The binder covers a mostly helical face of a nucleoside 2-deoxyribosyltransferase from a marine sediment metagenome, where aromatic and aliphatic side chains lie among charged and polar ones. Every complex described here is a computer model, and the binding outcomes are predictions drawn from those models, not measurements.

Target sequence: MKVYLSHAMRGKPNFALNTPKHNENCEVAMRIAEQLRKLFPKLYIYVPAESEPFIGAAYKKGYLNIEQILELDCIIVDQCDVVIVYVPNGDELQGGRLVEYNHAIRTNKPVCIFHKVEEAVDYIEAQYRRELI

Starting binder: MSSSASSSSRRAREEAIDLMADVLALVFTGEISPEELRRRIREAERLARRSGQQRLFDLFAFYIRILFKRRSQ

Modelled complex:
């Protein structure tokens, strides 16, 4: 099973690299992925924060704009079986996460919004049960 | 005061990341031949190994495979 972890990365209102908010978002995403990888050792989890070094470099060099980066993200979503979207309490589903969520809905891909890692765990377990049938 | 040992490793890391970004852009636009792609990927892997970036290279290679598969359609 391949899971796409949709998470905040560069924040609002701008596409800012290496800010405290950008670093915090990436650290949170990596922590969530670590927890899920421990619970599901056979699970492949794609985490956009882990690709940021070369994606961010391509953006800084002017090779890719934000629209093209989101297109790449949706191409990766197409290669995954399940999408989980992290929206912590007090946050709003917007920007890149909204694009990825809507793409999953439009293509009939299983997708879950979660506020706590336990909700994502429950959803992934439910997807495994479907595959056993 | 100078961190010359980590400076060399840091330069290799930056060079690997730059090459990955270049290759990603060329593959995304379709402006690279399979032969040139293989050459640049091997170079990116060598630089990544020298700088301890093997996990980043594996993820980059996954990206490239996906983009190349899409082009084959």
């Amino acid at each position: 099973m391949k899971v796409y972890l949709s998470h905040a990365m560069r924040g609002k209102p701008n596409f800012a690299l290496n800010t405290p908010k950008h670093n915090e978002n990436c650290e949170v995403a990596m922590r969530i992925a670590e927890q899920l990888r421990k619970l599901f050792p056979k699970l492949y989890i794609y985490v956009p924060a882990e690709s940021e070094p070369f994606i961010g470099a391509a953006y800084k060099k002017g090779y890719l704009n934000i629209e093209q980066i989101l297109e790449l993200d949706c191409i990766i979503v197409d290669q995954c079986d399940v999408v989980i979207v992290y929206v912590p309490n007090g946050d709003e589903l917007q920007g890149g996460r909204l694009v990825e969520y809507n793409h999953a809905i439009r293509t009939n891909k299983p997708v879950c919004i979660f506020h706590k890692v336990e909700e994502a765990v429950d959803y992934i377990e439910a997807q495994y049960r479907r595959e056993l049938i | 005061m100078s961190s010359s040992a980590s400076s060399s490793s840091r330069r290799a890391r930056e060079e690997a990341i730059d090459l990955m970004a270049d290759v990603l852009a060329l593959v995304f636009t379709g402006e690279i031949s399979p032969e040139e792609l293989r050459r640049r990927i091997r170079e990116a892997e060598r630089l990544a190994r020298r700088s301890g970036q093997q996990r980043l290279f594996d993820l980059f290679a996954f990206y490239i495979r996906i983009l190349f598969k899409r082009r084959s359609q």

The binder has 73 residues and meets the target with helices 1 and 3. Helix 1 runs past target P53, F54, K61 and L64, and helix 3 past target Y46, F54, L72 and I76. Each variant is built on the parent, meaning the best design so far, and compared with it.

## Variant 1: Y63T

Binder Y63, in helix 3, hydrogen-bonds to target Y46 and lies against it, S51, F54, I55 and I76. In predicted binding, Y63T is an improvement, and it becomes the parent. Threonine only grazes target Y46, F54, L72 and I76, while binder L24 gains target L72 and binder F62 shifts from target I76 to Y46. Removing the bulky ring may let its neighbors settle better, outweighing the lost hydrogen bond.

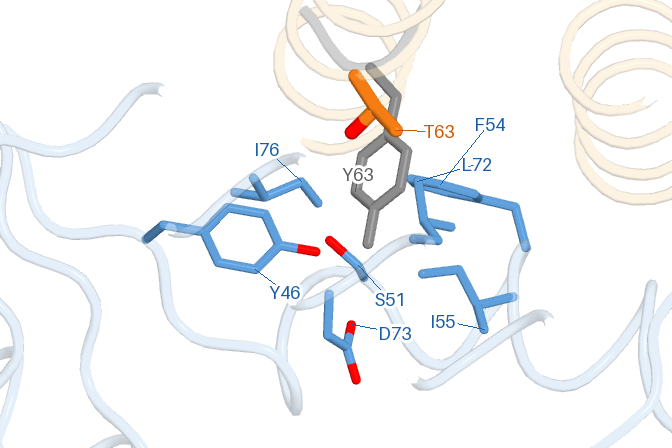
Y63T beside target Y46, F54, L72 and I76, with the old side chain gray, the new one orange and target residues blue. In every panel, a dashed line is a polar contact in that particular model; only those that persist from model to model count as bonds in the text.

## Variant 2: F28H+F62M

Binder F28, in helix 1, covers target L64, Q68, E71 and L72, while F62, in helix 3, rests on target Y44 and Y46. The computed call on this pair is unfavorable. Histidine hydrogen-bonds to Q68 but gives up E71 and L72, and methionine keeps both tyrosines. Binder L24 also loses target F54, I55 and L72, so the new polar bond probably fails to repay the lost nonpolar contact.

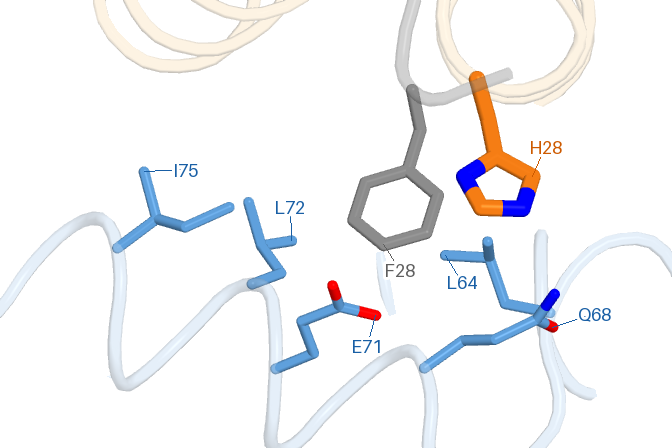
F28H near target L64, Q68, E71 and L72.

## Variant 3: L56M+F62L

Binder L56, in helix 3, sits against target P53 and F54, and F62 against target Y44 and Y46. With these replacements, the binder is expected to bind less tightly. Methionine keeps leucine's partners, but L62 misses Y46 and binder L59 loses target F54. Thinner coverage of the target's rings is a plausible cause, though either replacement could be responsible.

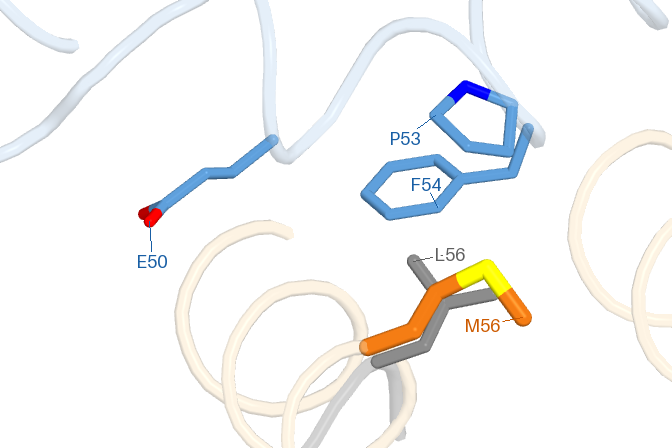
L56M near target E50, P53 and F54.

## Variant 4: E14R

Binder E14, in helix 1, has no lasting contact with the target. The modeled grip of E14R neither tightens nor loosens, and the parent stays. Arginine finds no partner either, which likely explains why reversing the charge matters so little.

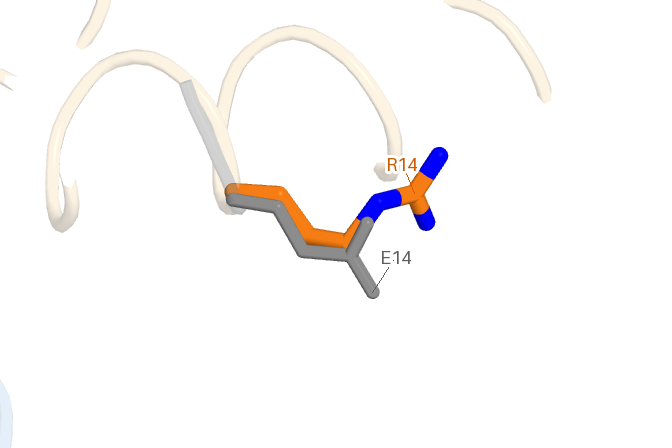
E14R, with no target residue close enough to draw.

## Variant 5: F62H+I66M

Binder F62 contacts target Y44 and Y46, and I66, a turn further along, contacts target Q79. For predicted binding, this pair is a large step backward. Histidine leaves both tyrosines for Q79, and methionine touches I75 and Q79. Contacts shift elsewhere too: binder F60 gains target S51 and I55, while binder L24 loses target F54 and I55. Losing the hold on the tyrosines may unseat the binder.

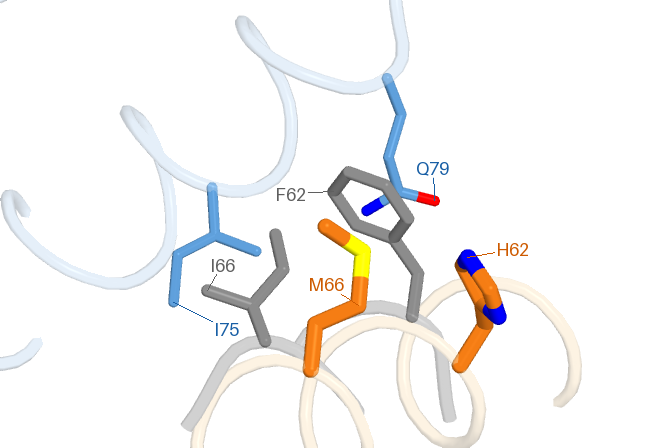
F62H+I66M near target I75 and Q79, with the old binder laid onto the new pose.

## Variant 6: L56F+K69S

Binder L56 touches target P53 and F54, while K69, also in helix 3, just brushes target Q79. The prediction here is strongly unfavorable. Phenylalanine keeps the same partners and serine has none, but binder L59 loses target F54 and binder D22 loses its hydrogen bond to target Y63. The larger ring may disturb the fit, although K69S cannot be ruled out.

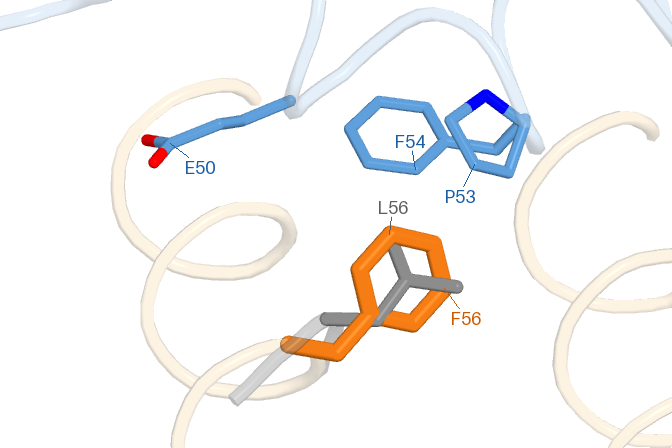
L56F near target E50, P53 and F54.

## Variant 7: D18E+I66F

Binder D18, in helix 1, forms a salt bridge with target K61, and I66 meets target Q79. This variant is predicted to bind less tightly than the parent. Glutamate keeps the charge yet hardly reaches K61, and phenylalanine finds nothing beyond Q79. The lost bridge, the extra bulk or both could account for the drop.

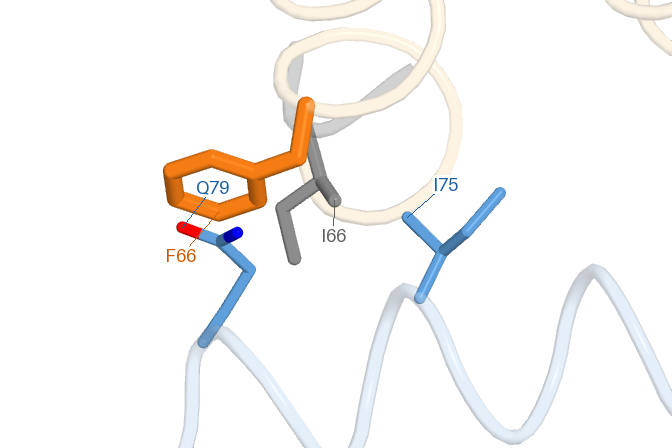
I66F near target I75 and Q79.

## Variant 8: I66T

Binder I66, whose partner is target Q79, now changes alone. The computed grip of I66T is about the same, so it is not kept. Threonine contacts target I75 and I76 as well as Q79. Being small and branched, with a methyl and a hydroxyl, it seems to fit this partly polar patch as well as isoleucine does.

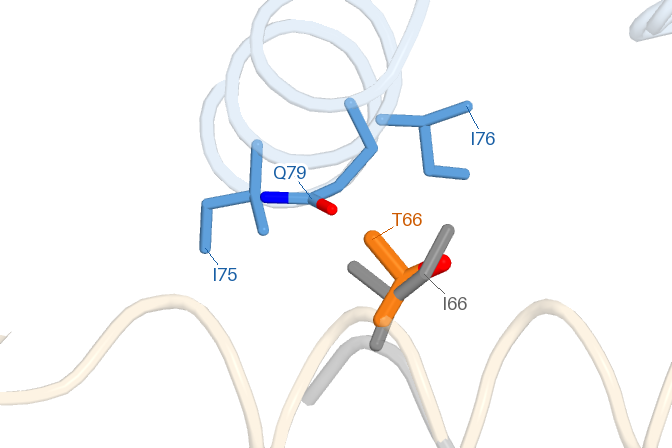
I66T near target I75, I76 and Q79.

## Variant 9: F28M+R70Y

Binder F28 lies over target L64, Q68, E71 and L72, and R70, late in helix 3, leans on target I75. In modeled binding, the pair is neither a gain nor a loss, and the parent stands. Methionine keeps all but E71, and tyrosine keeps I75. Unless opposing effects cancel, both positions appear to accept other side chains that preserve the nonpolar contacts.

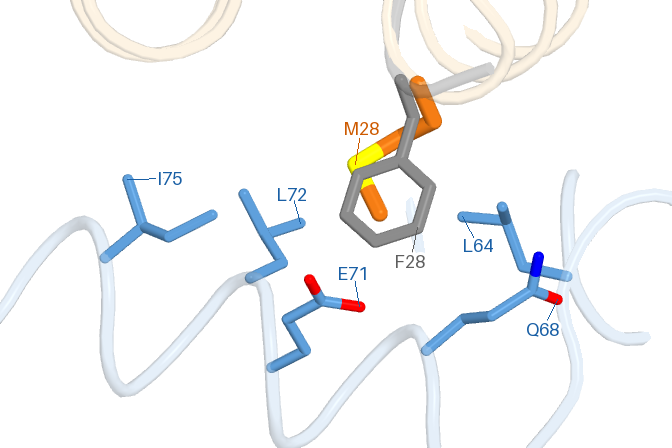
F28M near target L64, Q68, E71 and L72.

## Variant 10: I66W

Binder I66 again starts against target Q79. The predicted effect of I66W is unfavorable. Tryptophan spreads over target K2, Y44, I76 and Q79, but binder F62 loses target Y46. The big ring probably crowds its neighbor, so touching more of the target need not help.

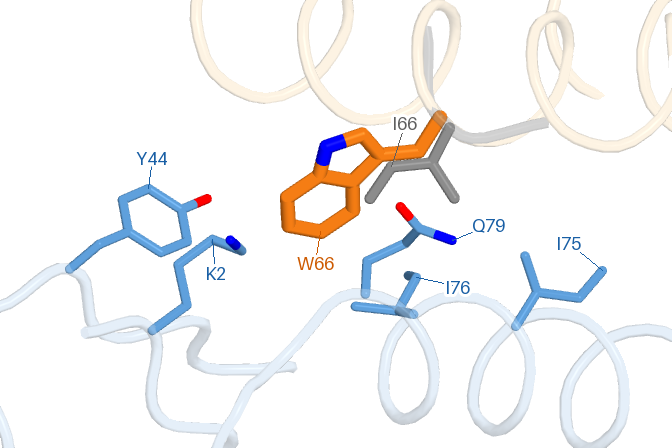
I66W near target K2, Y44, I76 and Q79.

## Variant 11: F60L

Binder F60, in helix 3, rests against target F54. Following F60L, the binder is expected to bind about as tightly as the parent, which is retained. Leucine still meets F54, suggesting that an aliphatic side chain is enough. Elsewhere, binder I66 gains target I76 and binder D18 loses its salt bridge to target K61, so that bridge may not be essential.

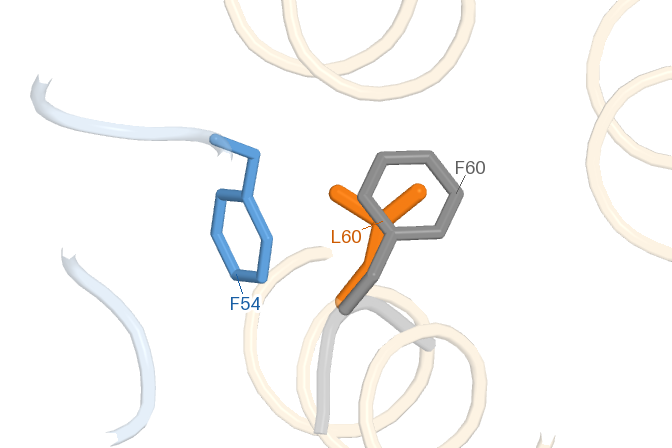
F60L beside target F54.

## Variant 12: A21N+L67M

Binder A21, in helix 1, nestles against target A57 and A58, and L67, in helix 3, against target L72 and I75. The predicted grip loosens greatly. The model cannot place this binder reliably, so there are no new contacts to interpret. Asparagine may be too large and polar for a close fit against alanines, but that is a guess, and L67M may contribute.

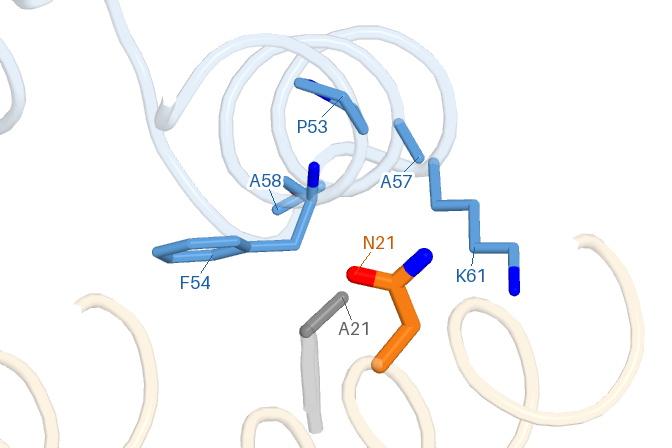
A21N near target F54, A57, A58 and K61.

## Variant 13: R70H+R71N

Binder R70 touches target I75, and its neighbor R71 has no persistent target partner. In computed binding, the pair is an improvement, and both replacements enter the parent. Histidine stays on I75, asparagine remains free, and binder L67 loses target I75. These contacts do not explain the gain or say which replacement produces it.

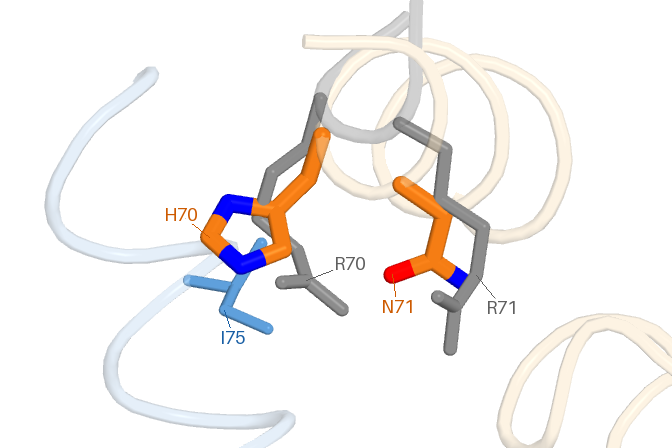
R70H+R71N near target I75.

## Variant 14: F60H+F62L

Binder F60 meets target F54, and in this parent F62 spans target K2, Y44 and Y46. The modeled verdict is unfavorable. Histidine remains on F54, but leucine holds only Y44, and binder T63 loses target L72. As in variant 3, leucine seems unable to cover what the ring does, and the more polar H60 may add to the cost.

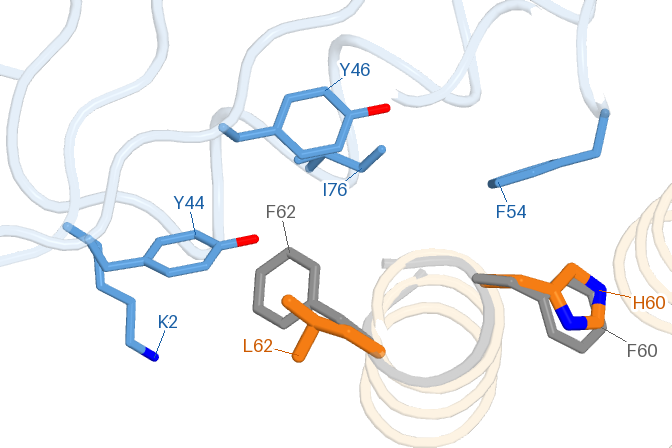
F60H+F62L near target K2, Y44, Y46 and F54.

## Variant 15: L59A+I66T

Binder L59, in helix 3, touches target Y46, E50, S51 and F54, and I66 touches target I75 and Q79. With this pair, the binder is predicted to bind more tightly, and it becomes the parent. Alanine keeps only E50 and S51, and threonine adds I76. Binder R55 now forms a salt bridge with target E34 and lies along R37 and E50, though binder F28 loses target E71 and L72.

Trimming position 59 plausibly lets helix 3 settle closer. I66T alone was neutral, which points toward L59A, but that was on an earlier parent and the two may cooperate.

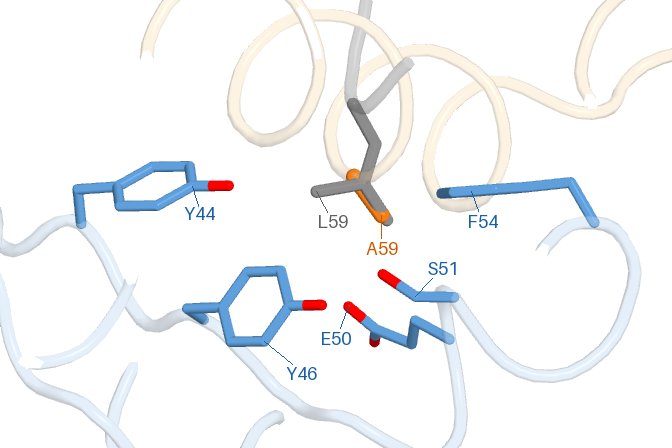
L59A near target Y46, E50, S51 and F54.

## Variant 16: A21S+F62Q

Binder A21 faces target A57 and A58, while F62 now reaches target K2, Y44, Y46, I76, Q79 and C80. The modeled grip of this variant loosens. Serine keeps both alanines and adds a hydrogen bond to target K61, but glutamine retains only Y44. Emptying the ring's broad site probably costs more than the new bond returns.

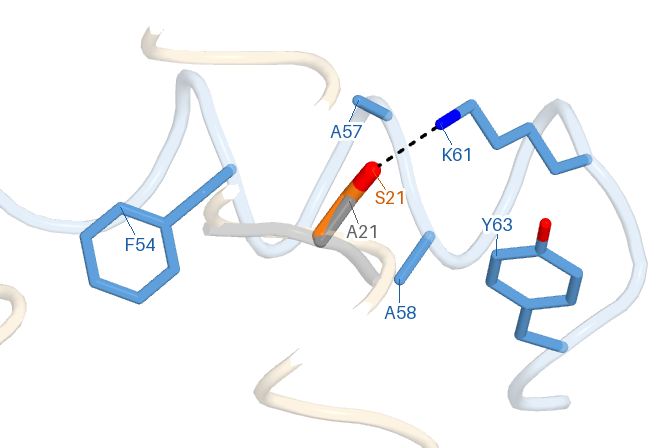
A21S near target A57, A58 and K61.

## Variant 17: A59L+T63M

Binder A59 contacts target E50 and S51, and T63 contacts target F54, L72 and I76. For predicted binding, this pair is a step backward. Both larger side chains reach target Y46, and methionine also adds I55, yet binder R55 loses target E34, R37 and E50. This mirrors variant 15 and suggests that bulk here props helix 3 away from the target.

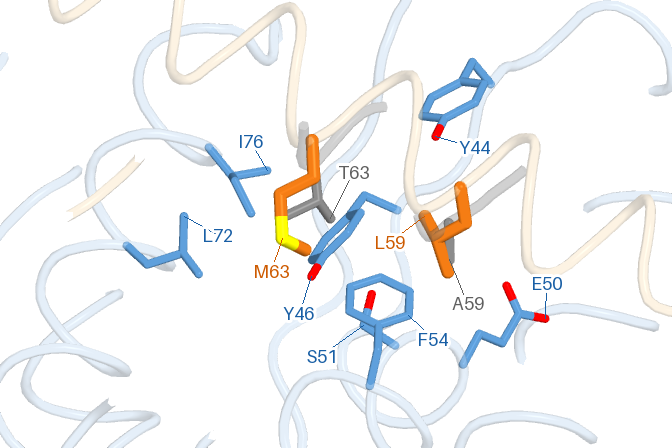
A59L+T63M near target Y46, E50, F54, L72 and I76.

## Variant 18: L56Q+F62P

Binder L56 covers target P53 and F54, and F62 fills the site around target Y44 and Y46. The computed call is strongly unfavorable. Glutamine loses F54, proline scarcely reaches Y44, and binder R55 trades its salt bridge with target E34 for one with E50. Both replacements remove nonpolar contact, and proline, lacking a backbone NH, probably distorts the helix too.

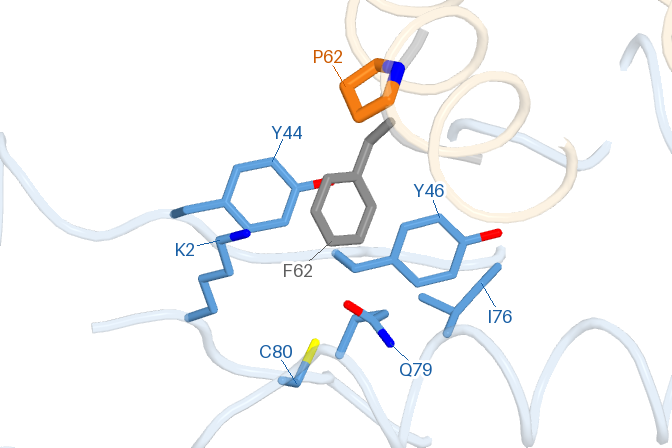
F62P near target K2, Y44, Y46 and I76.

## What this target wants

The best design is variant 15, carrying L59A+Y63T+I66T+R70H+R71N. It is predicted to bind far better than the start, with a confidently modeled interface.

Final binder: MSSSASSSSRRAREEAIDLMADVLALVFTGEISPEELRRRIREAERLARRSGQQRLFDAFAFTIRTLFKHNSQ

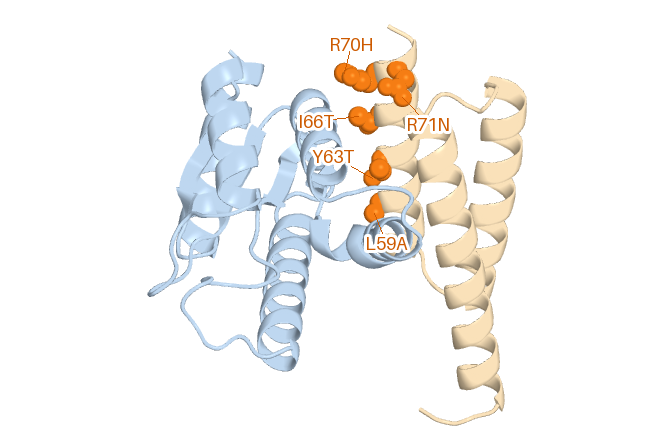
The final complex, with the target pale blue, the binder pale orange and side chains that differ from the start as orange spheres.

The predictions favor small side chains at binder positions 59 and 63, with threonine or isoleucine at 66, around a phenylalanine at 62 that covers target Y44 and Y46. Every variant replacing F62 fares worse, although each also carries a second replacement. In the final model, binder R55 reaches target E34, despite the like charge of nearby target R37.

Around target P53 and F54, the models favor leucine at binder 56 and phenylalanine or leucine at 60. On helix 1, they favor alanine at 21 against target A57 and A58, and a nonpolar residue at 28 over target L64, while binder D18 and D22 pair with target K61. Binder H70 and N71 are favored together, for unclear reasons.

The predictions argue against bulk at binder 59 and 63, large rings at 66, polar replacements at the nonpolar contacts of 21, 28, 56 and 62, and proline within helix 3.